Interviewer: The target is Coil containing protein, from unclassified Caudoviricetes.

Target sequence: MKFFHNDQEFTYNSGEETLIESTYSMWESKYGVDHDFVQLSTTVQSVGRINDGRFTKRKVTVTIMYKEKVEKVEEIVR

Starting minibinder: QPPGLPMEVEQLSDGSFKVFLAINVKLPEKTLKEVKEKLKELPSSEKYSSEAKSVMRAFLRFARRKLEKVIKNQ

In silico complex, binder last:
Amino acid sequence: MKFFHNDQEFTYNSGEETLIESTYSMWESKYGVDHDFVQLSTTVQSVGRINDGRFTKRKVTVTIMYKEKVEKVEEIVR
Amino acid sequence: QPPGLPMEVEQLSDGSFKVFLAINVKLPEKTLKEVKEKLKELPSSEKYSSEAKSVMRAFLRFARRKLEKVIKNQ
């Protein structure tokens, strides 16, 4: 049985919801057929300054964890 | 019963925020129900800034899609 996770960290001023969705969709496209997803999470922290909103920067971490479906497919050599 | 949608949101007086959201597949029907309820509440909520709501909505919409697929494939 094999678990793995992917994460991505980025800084973004606006439209972060689009990047979150596209990141998850890309991972789902790549891994979703051969893996069962186990968990997904998002952490977002505003890192902008209080300056009438001019520096609205966000540090975003998106994480997904998968379990491989084919854990017992290893061929027995004989 | 443990929550299906663990969620922590912190908003600070300077306008900054921290958001953590997670789902897993252990209780998919319960989790989907909680995701749908939050999506319904979120537009009219005065509890969160519009920026925090934007992040929450993006996650919840993806989570809803995933959980619906999980349940359909049972």

Designer: Every structure and effect here is computed rather than measured, with each outcome resting on a prediction of the interface.

Interviewer: The first trial is F59Q, in the binder's second helix. What happens?

Designer: Predicted binding is stronger, so this becomes the parent, the design that further substitutions build on. Phenylalanine lies against target Y24, L40, S41 and T42. Glutamine still touches Y24 and L40 and adds hydrogen bonds to Y24 and T42, probably suiting a pocket lined with hydroxyls. The binder's second strand also pairs differently, with its V19 now bonding to target T42 instead of V44.

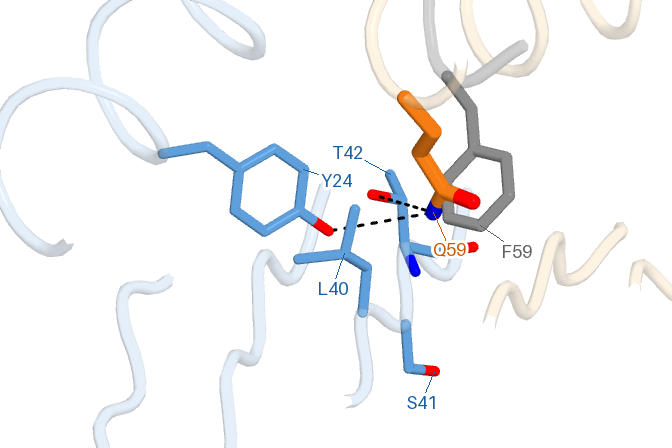
F59Q near target Y24, L40, S41 and T42, with the old side chain gray, the new one orange and target residues blue. Only one of the repeated predictions is pictured each time, with dashes for its possible hydrogen bonds; the discussion ignores those that don't recur across predictions.

Interviewer: What about N24L, in a binder loop, with R57D in the second helix?

Designer: The pair is expected to reduce affinity and is dropped. Position 24 has no consistent contact either way. Binder R57 forms a salt bridge with target E17, which aspartate cannot, and binder A58 loses contact with target I20. The charge reversal is the likelier cause, though it isn't tested alone.

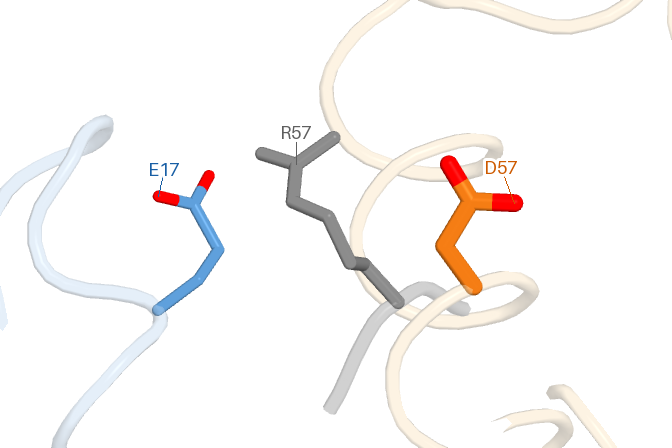
R57D beside target E17.

Interviewer: Next, the binder takes V19P and N24A.

Designer: Predicted binding is much weaker, and the parent stays. No reliable bound arrangement emerges. Binder V19 pairs its backbone with target T42, and proline lacks the amide hydrogen used in strand pairing. That seems a better explanation than the change at 24, which had no lasting contact to lose.

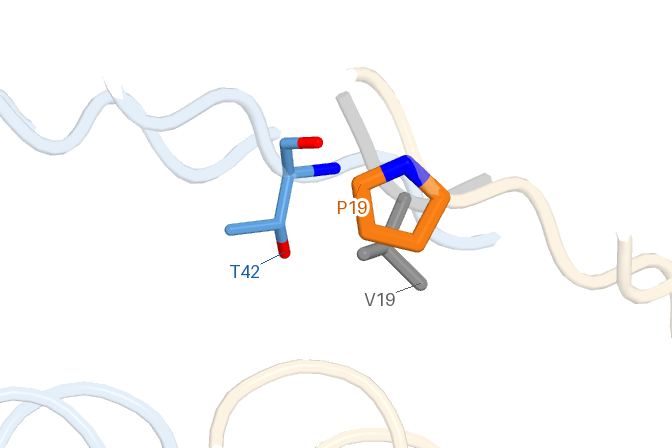
V19P beside target T42.

Interviewer: How does the binder fare with F17S in the strand and V55T in the helix?

Designer: Together they are predicted to be very harmful. Serine keeps the backbone bond to target V44 but loses the ring's packing against it. Threonine still touches target T42 but no longer I20. Both remove nonpolar contact, so either or both could be responsible.

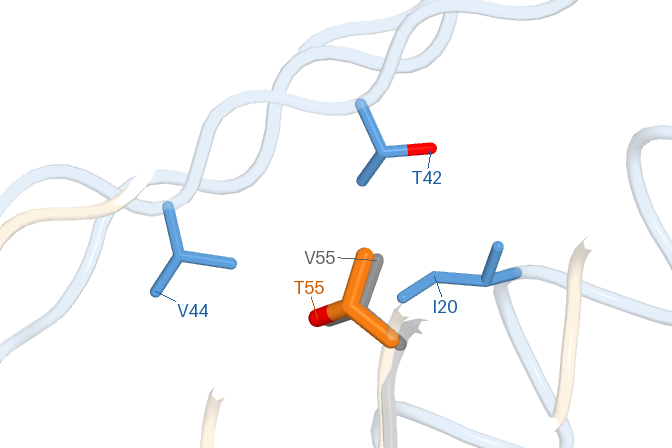
V55T with target I20, T42 and V44.

Interviewer: And K18I alone, in the binder's strand?

Designer: It is expected to reduce affinity, so it isn't kept. Lysine only grazes target S41, T42 and T43, whereas isoleucine rests against T43, and binder F62 gains contact with target S25. Those added contacts don't explain the decline.

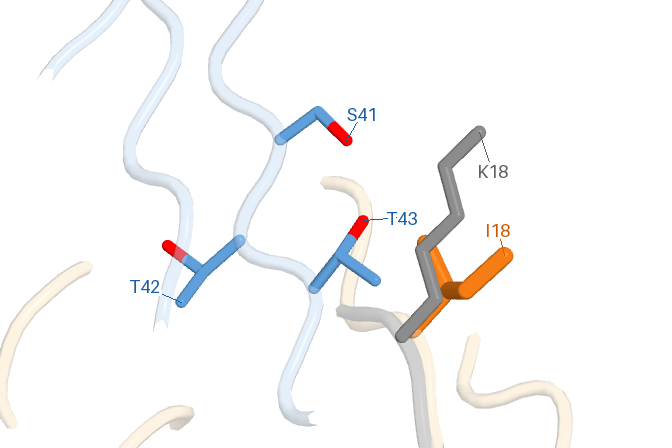
K18I near target S41, T42 and T43.

Interviewer: Suppose K18I comes with A58R in the binder's helix.

Designer: Predicted binding is about the same as the parent's, which stays. Isoleucine again meets target T43. Alanine sits against target E17, I20 and E21, while arginine touches T18 and E21 and forms a salt bridge with the latter. Binder R57 loses its bridge to target E17, and binder E51 comes near that like charge. Arginine seems to offset the cost of K18I here.

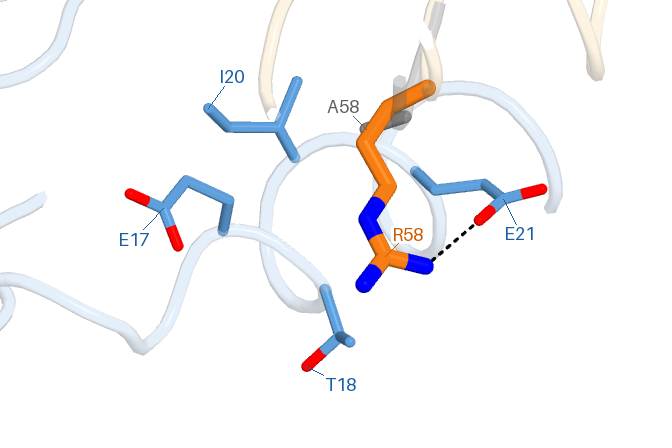
A58R among target E17, T18, I20 and E21.

Interviewer: What do S16T and Q59H do to the binder?

Designer: They are predicted to be harmful. In the strand, threonine trades serine's hydrogen bond to the target S46 backbone for contact with Q45. Histidine bonds to target T42 and touches L40 and S41, but loses Y24. Although binder S54 gains a bond to target E17, the two lost hydrogen bonds may matter more.

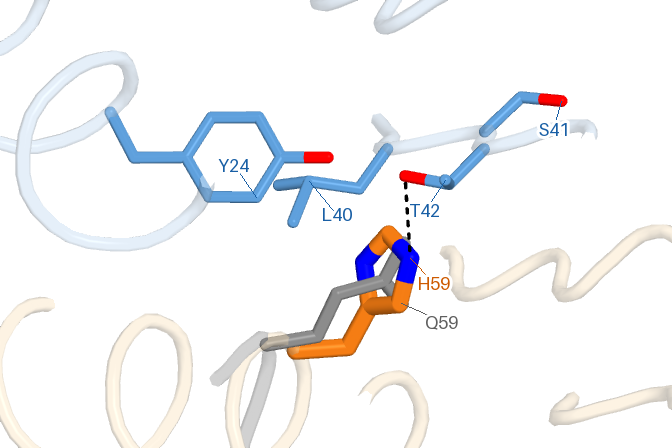
Q59H with target Y24, L40, S41 and T42.

Interviewer: The next trial puts V19Q and N24W into the binder.

Designer: That is expected to reduce affinity sharply. Glutamine preserves the backbone bond to target T42, tryptophan finds no stable partner, and binder F20 gains contact with target S41, so the contacts don't account for it. Valine favors strands and may support the binder's fold, but that is an inference.

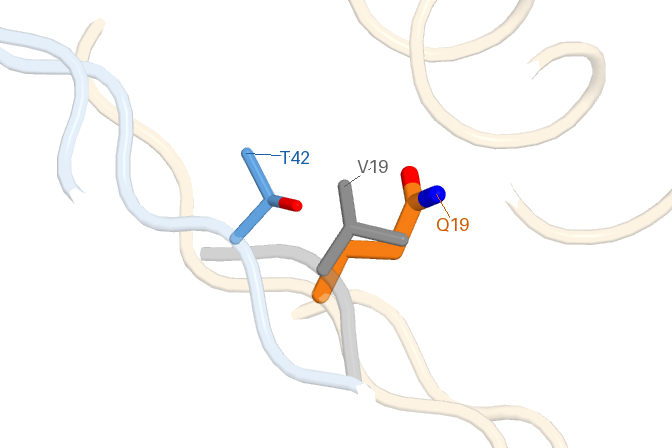
V19Q beside target T42.

Interviewer: What about V55N and K66R, both in the binder's second helix?

Designer: Predicted binding is weaker, and neither is carried forward. Asparagine keeps target T42 but leaves I20 and bonds to E16. Arginine retains the salt bridge to target E28 while packing against Y24 instead, and binder Q59 loses its bond to Y24. As with threonine, a polar residue at 55 gives up I20, which may contribute.

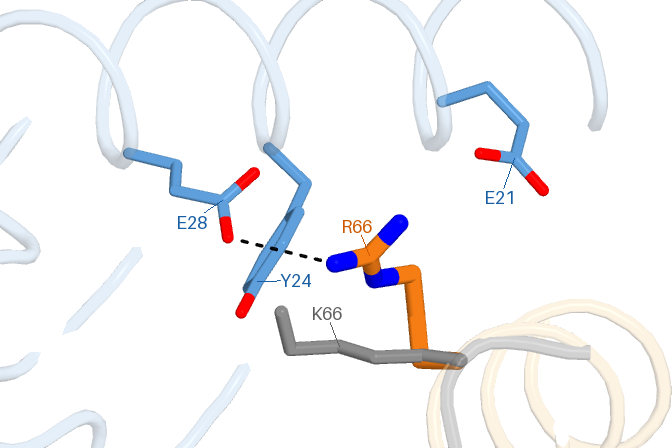
K66R with target E21, Y24 and E28, the old binder overlaid on the new pose.

Interviewer: And if K66R is paired with V25L, in the binder's loop?

Designer: This combination is expected to enhance affinity and becomes the parent. Valine touches target D36, and the longer leucine reaches F37 too. Arginine also packs against F37, keeps the E28 bridge, adds one to D36 and bonds to the G32 backbone, despite approaching the target's positive K69. The two may jointly enclose F37, but neither can be credited alone.

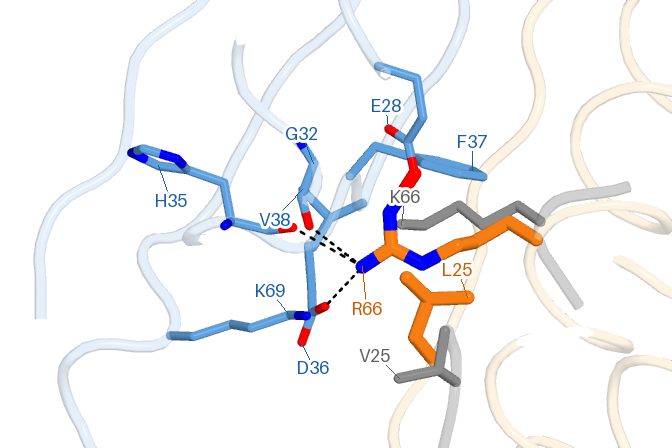
K66R and V25L with target E28, G32, H35, D36, F37, V38 and K69.

Interviewer: How does K18I behave on this parent?

Designer: It is predicted to be harmless but no help, and is left out. Isoleucine again replaces lysine's glancing contacts with packing on target T43, and binder R65 gains a bond to target S25. Touching T43 appears to offer little.

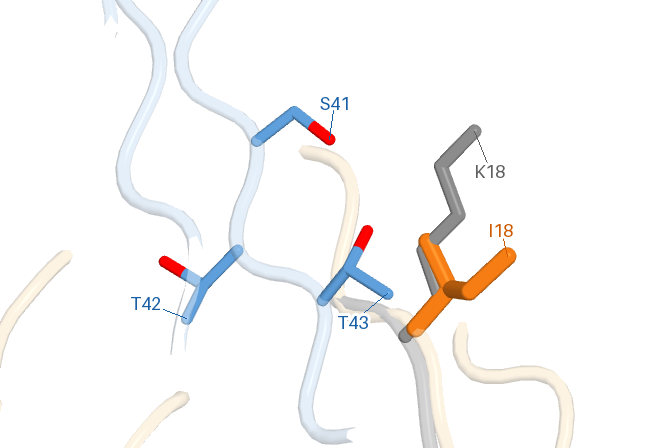
K18I beside target S41, T42 and T43.

Interviewer: Now the binder gets S16D in the strand and L27K in the loop.

Designer: Predicted binding is stronger, and both substitutions enter the parent. Aspartate keeps the bond to the target S46 backbone and adds contact with Q45, whereas threonine managed only the latter. Position 27 has no persistent contact before or after. Binder S54 and R57 also settle against target E17, and binder R61 against E21, so a better-seated helix may contribute.

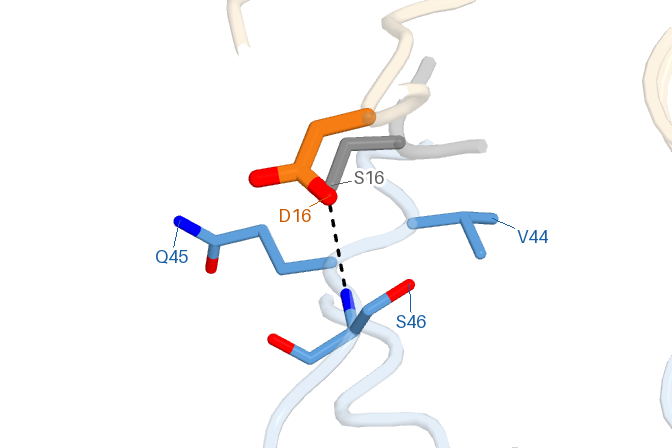
S16D with target V44, Q45 and S46.

Interviewer: What if D16S and Q59F restore two of the binder's starting residues?

Designer: The reversal is predicted to be harmful, so D16 and Q59 stay. Serine only brushes target S46. Phenylalanine contacts target I20, L40, S41 and T42 but cannot make glutamine's hydrogen bonds. The binder shifts, its F17 pairing with target S46 instead of V44 and its V19 losing T42. This resembles the starting arrangement, suggesting that residue 59 helps set the strand alignment.

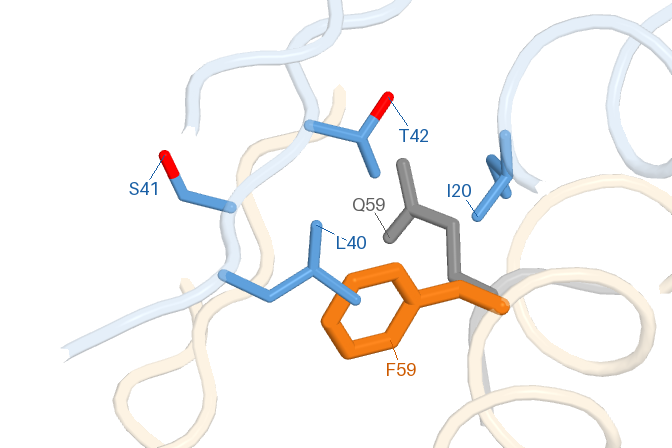
Q59F with target I20, L40, S41 and T42, the old binder overlaid on the new pose.

Interviewer: What does A22N do in the binder's strand?

Designer: Predicted binding is essentially unchanged, and the parent keeps alanine, which hardly reaches target V38 and Q39. Asparagine hydrogen-bonds to Q39, but binder F20 loses its contact there, and binder S54 leaves target E17. Gains and losses may simply cancel.

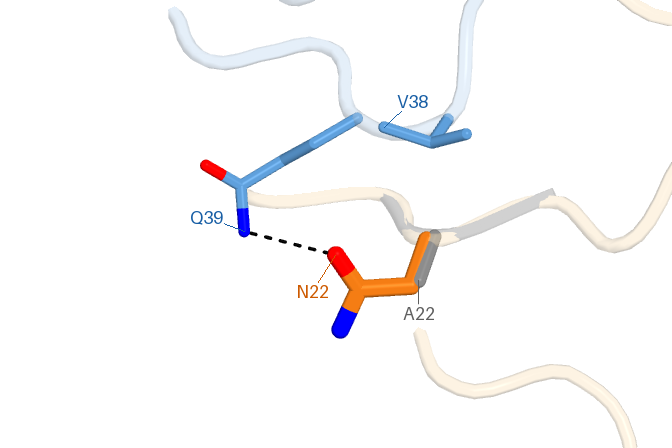
A22N near target V38 and Q39.

Interviewer: And A58R by itself in the binder?

Designer: It is expected to reduce affinity. Arginine forms salt bridges with target E17 and E21 but gives up alanine's contact with I20. Binder S54 and R57 stop packing against E17, and binder R61 loses its bridge to it. Arginine probably competes with neighbors that already serve these glutamates. Its apparent benefit alongside K18I on an earlier parent shows that context matters.

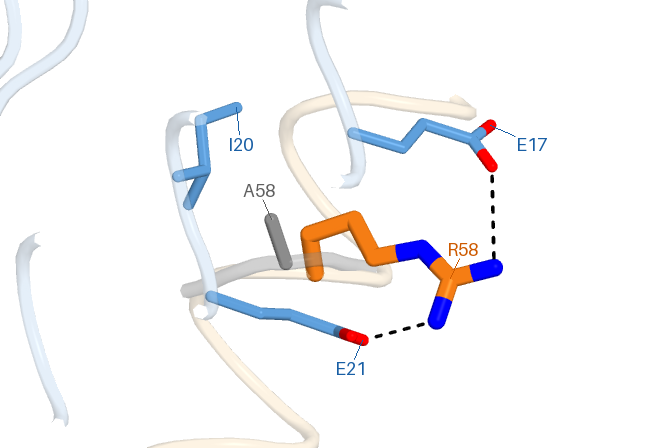
A58R with target E17, I20 and E21.

Interviewer: What happens with A22N and A58R together?

Designer: Predicted binding is far weaker. Asparagine again bonds to target Q39, and arginine bridges to E17 and E21 while leaving I20. Binder F20 loses Q39, and binder R57 no longer packs against E17. The pair fares worse than either substitution alone would suggest, and the contacts don't clearly show why.

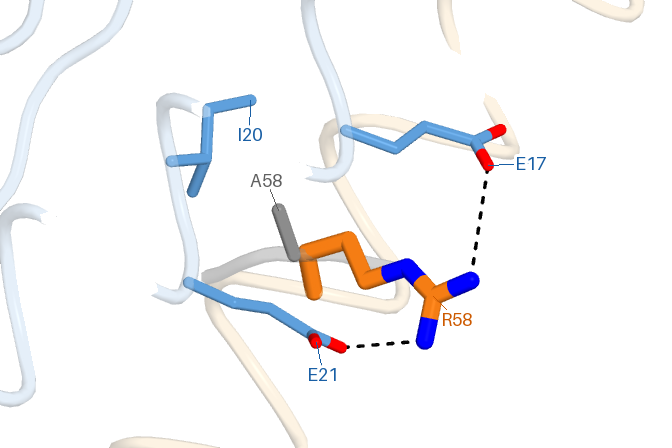
A58R among target E17, I20 and E21.

Interviewer: Which design comes out best overall?

Designer: The one carrying S16D, V25L, L27K, F59Q and K66R. Its predicted binding is much stronger than the starting design's, and its interface is modelled with confidence.

Final sequence: QPPGLPMEVEQLSDGDFKVFLAINLKKPEKTLKEVKEKLKELPSSEKYSSEAKSVMRAQLRFARRRLEKVIKNQ

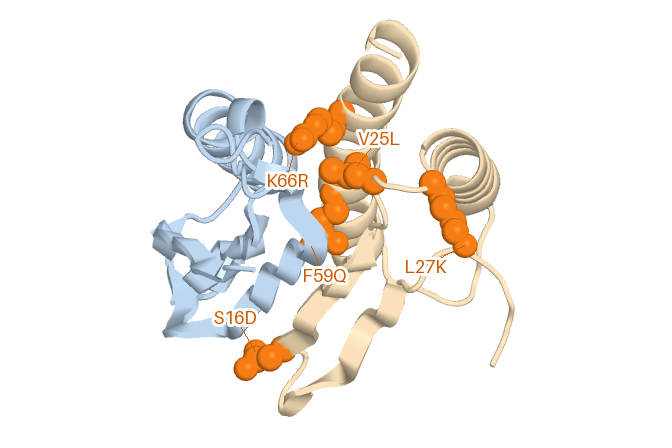
The final complex, with the target pale blue, the binder pale orange and side chains that differ from the start as orange spheres.

Interviewer: So what does this target want from a binder?

Designer: The predictions favor a strand paired with the target's strand and a helix laid along the target's helix. Binder F17, V19, L21 and I23 bond to the backbone of target V44, T42, L40 and V38. The favored designs keep an aromatic ring at 17 and valine at 19, with aspartate at 16 reaching target S46.

On the binder's helix, they have nonpolar V55 and small A58 against target I20, glutamine at 59 bonding to target Y24 and T42, and F62 covering target Y24, F37 and L40. Binder arginines at 57, 61, 65 and 66 meet the target's acidic E17, E21, E28 and D36, while binder L25 joins R66 at target F37.

The predictions argue against proline in the paired strand, an acid at 57, polar residues at 55 and rings at 59, though most of that evidence comes from paired substitutions. They also disfavor arginine at 58 in the best design, and the extra contacts at 18 and 22 bring no predicted gain. A new contact seems most useful when it leaves the existing ones in place.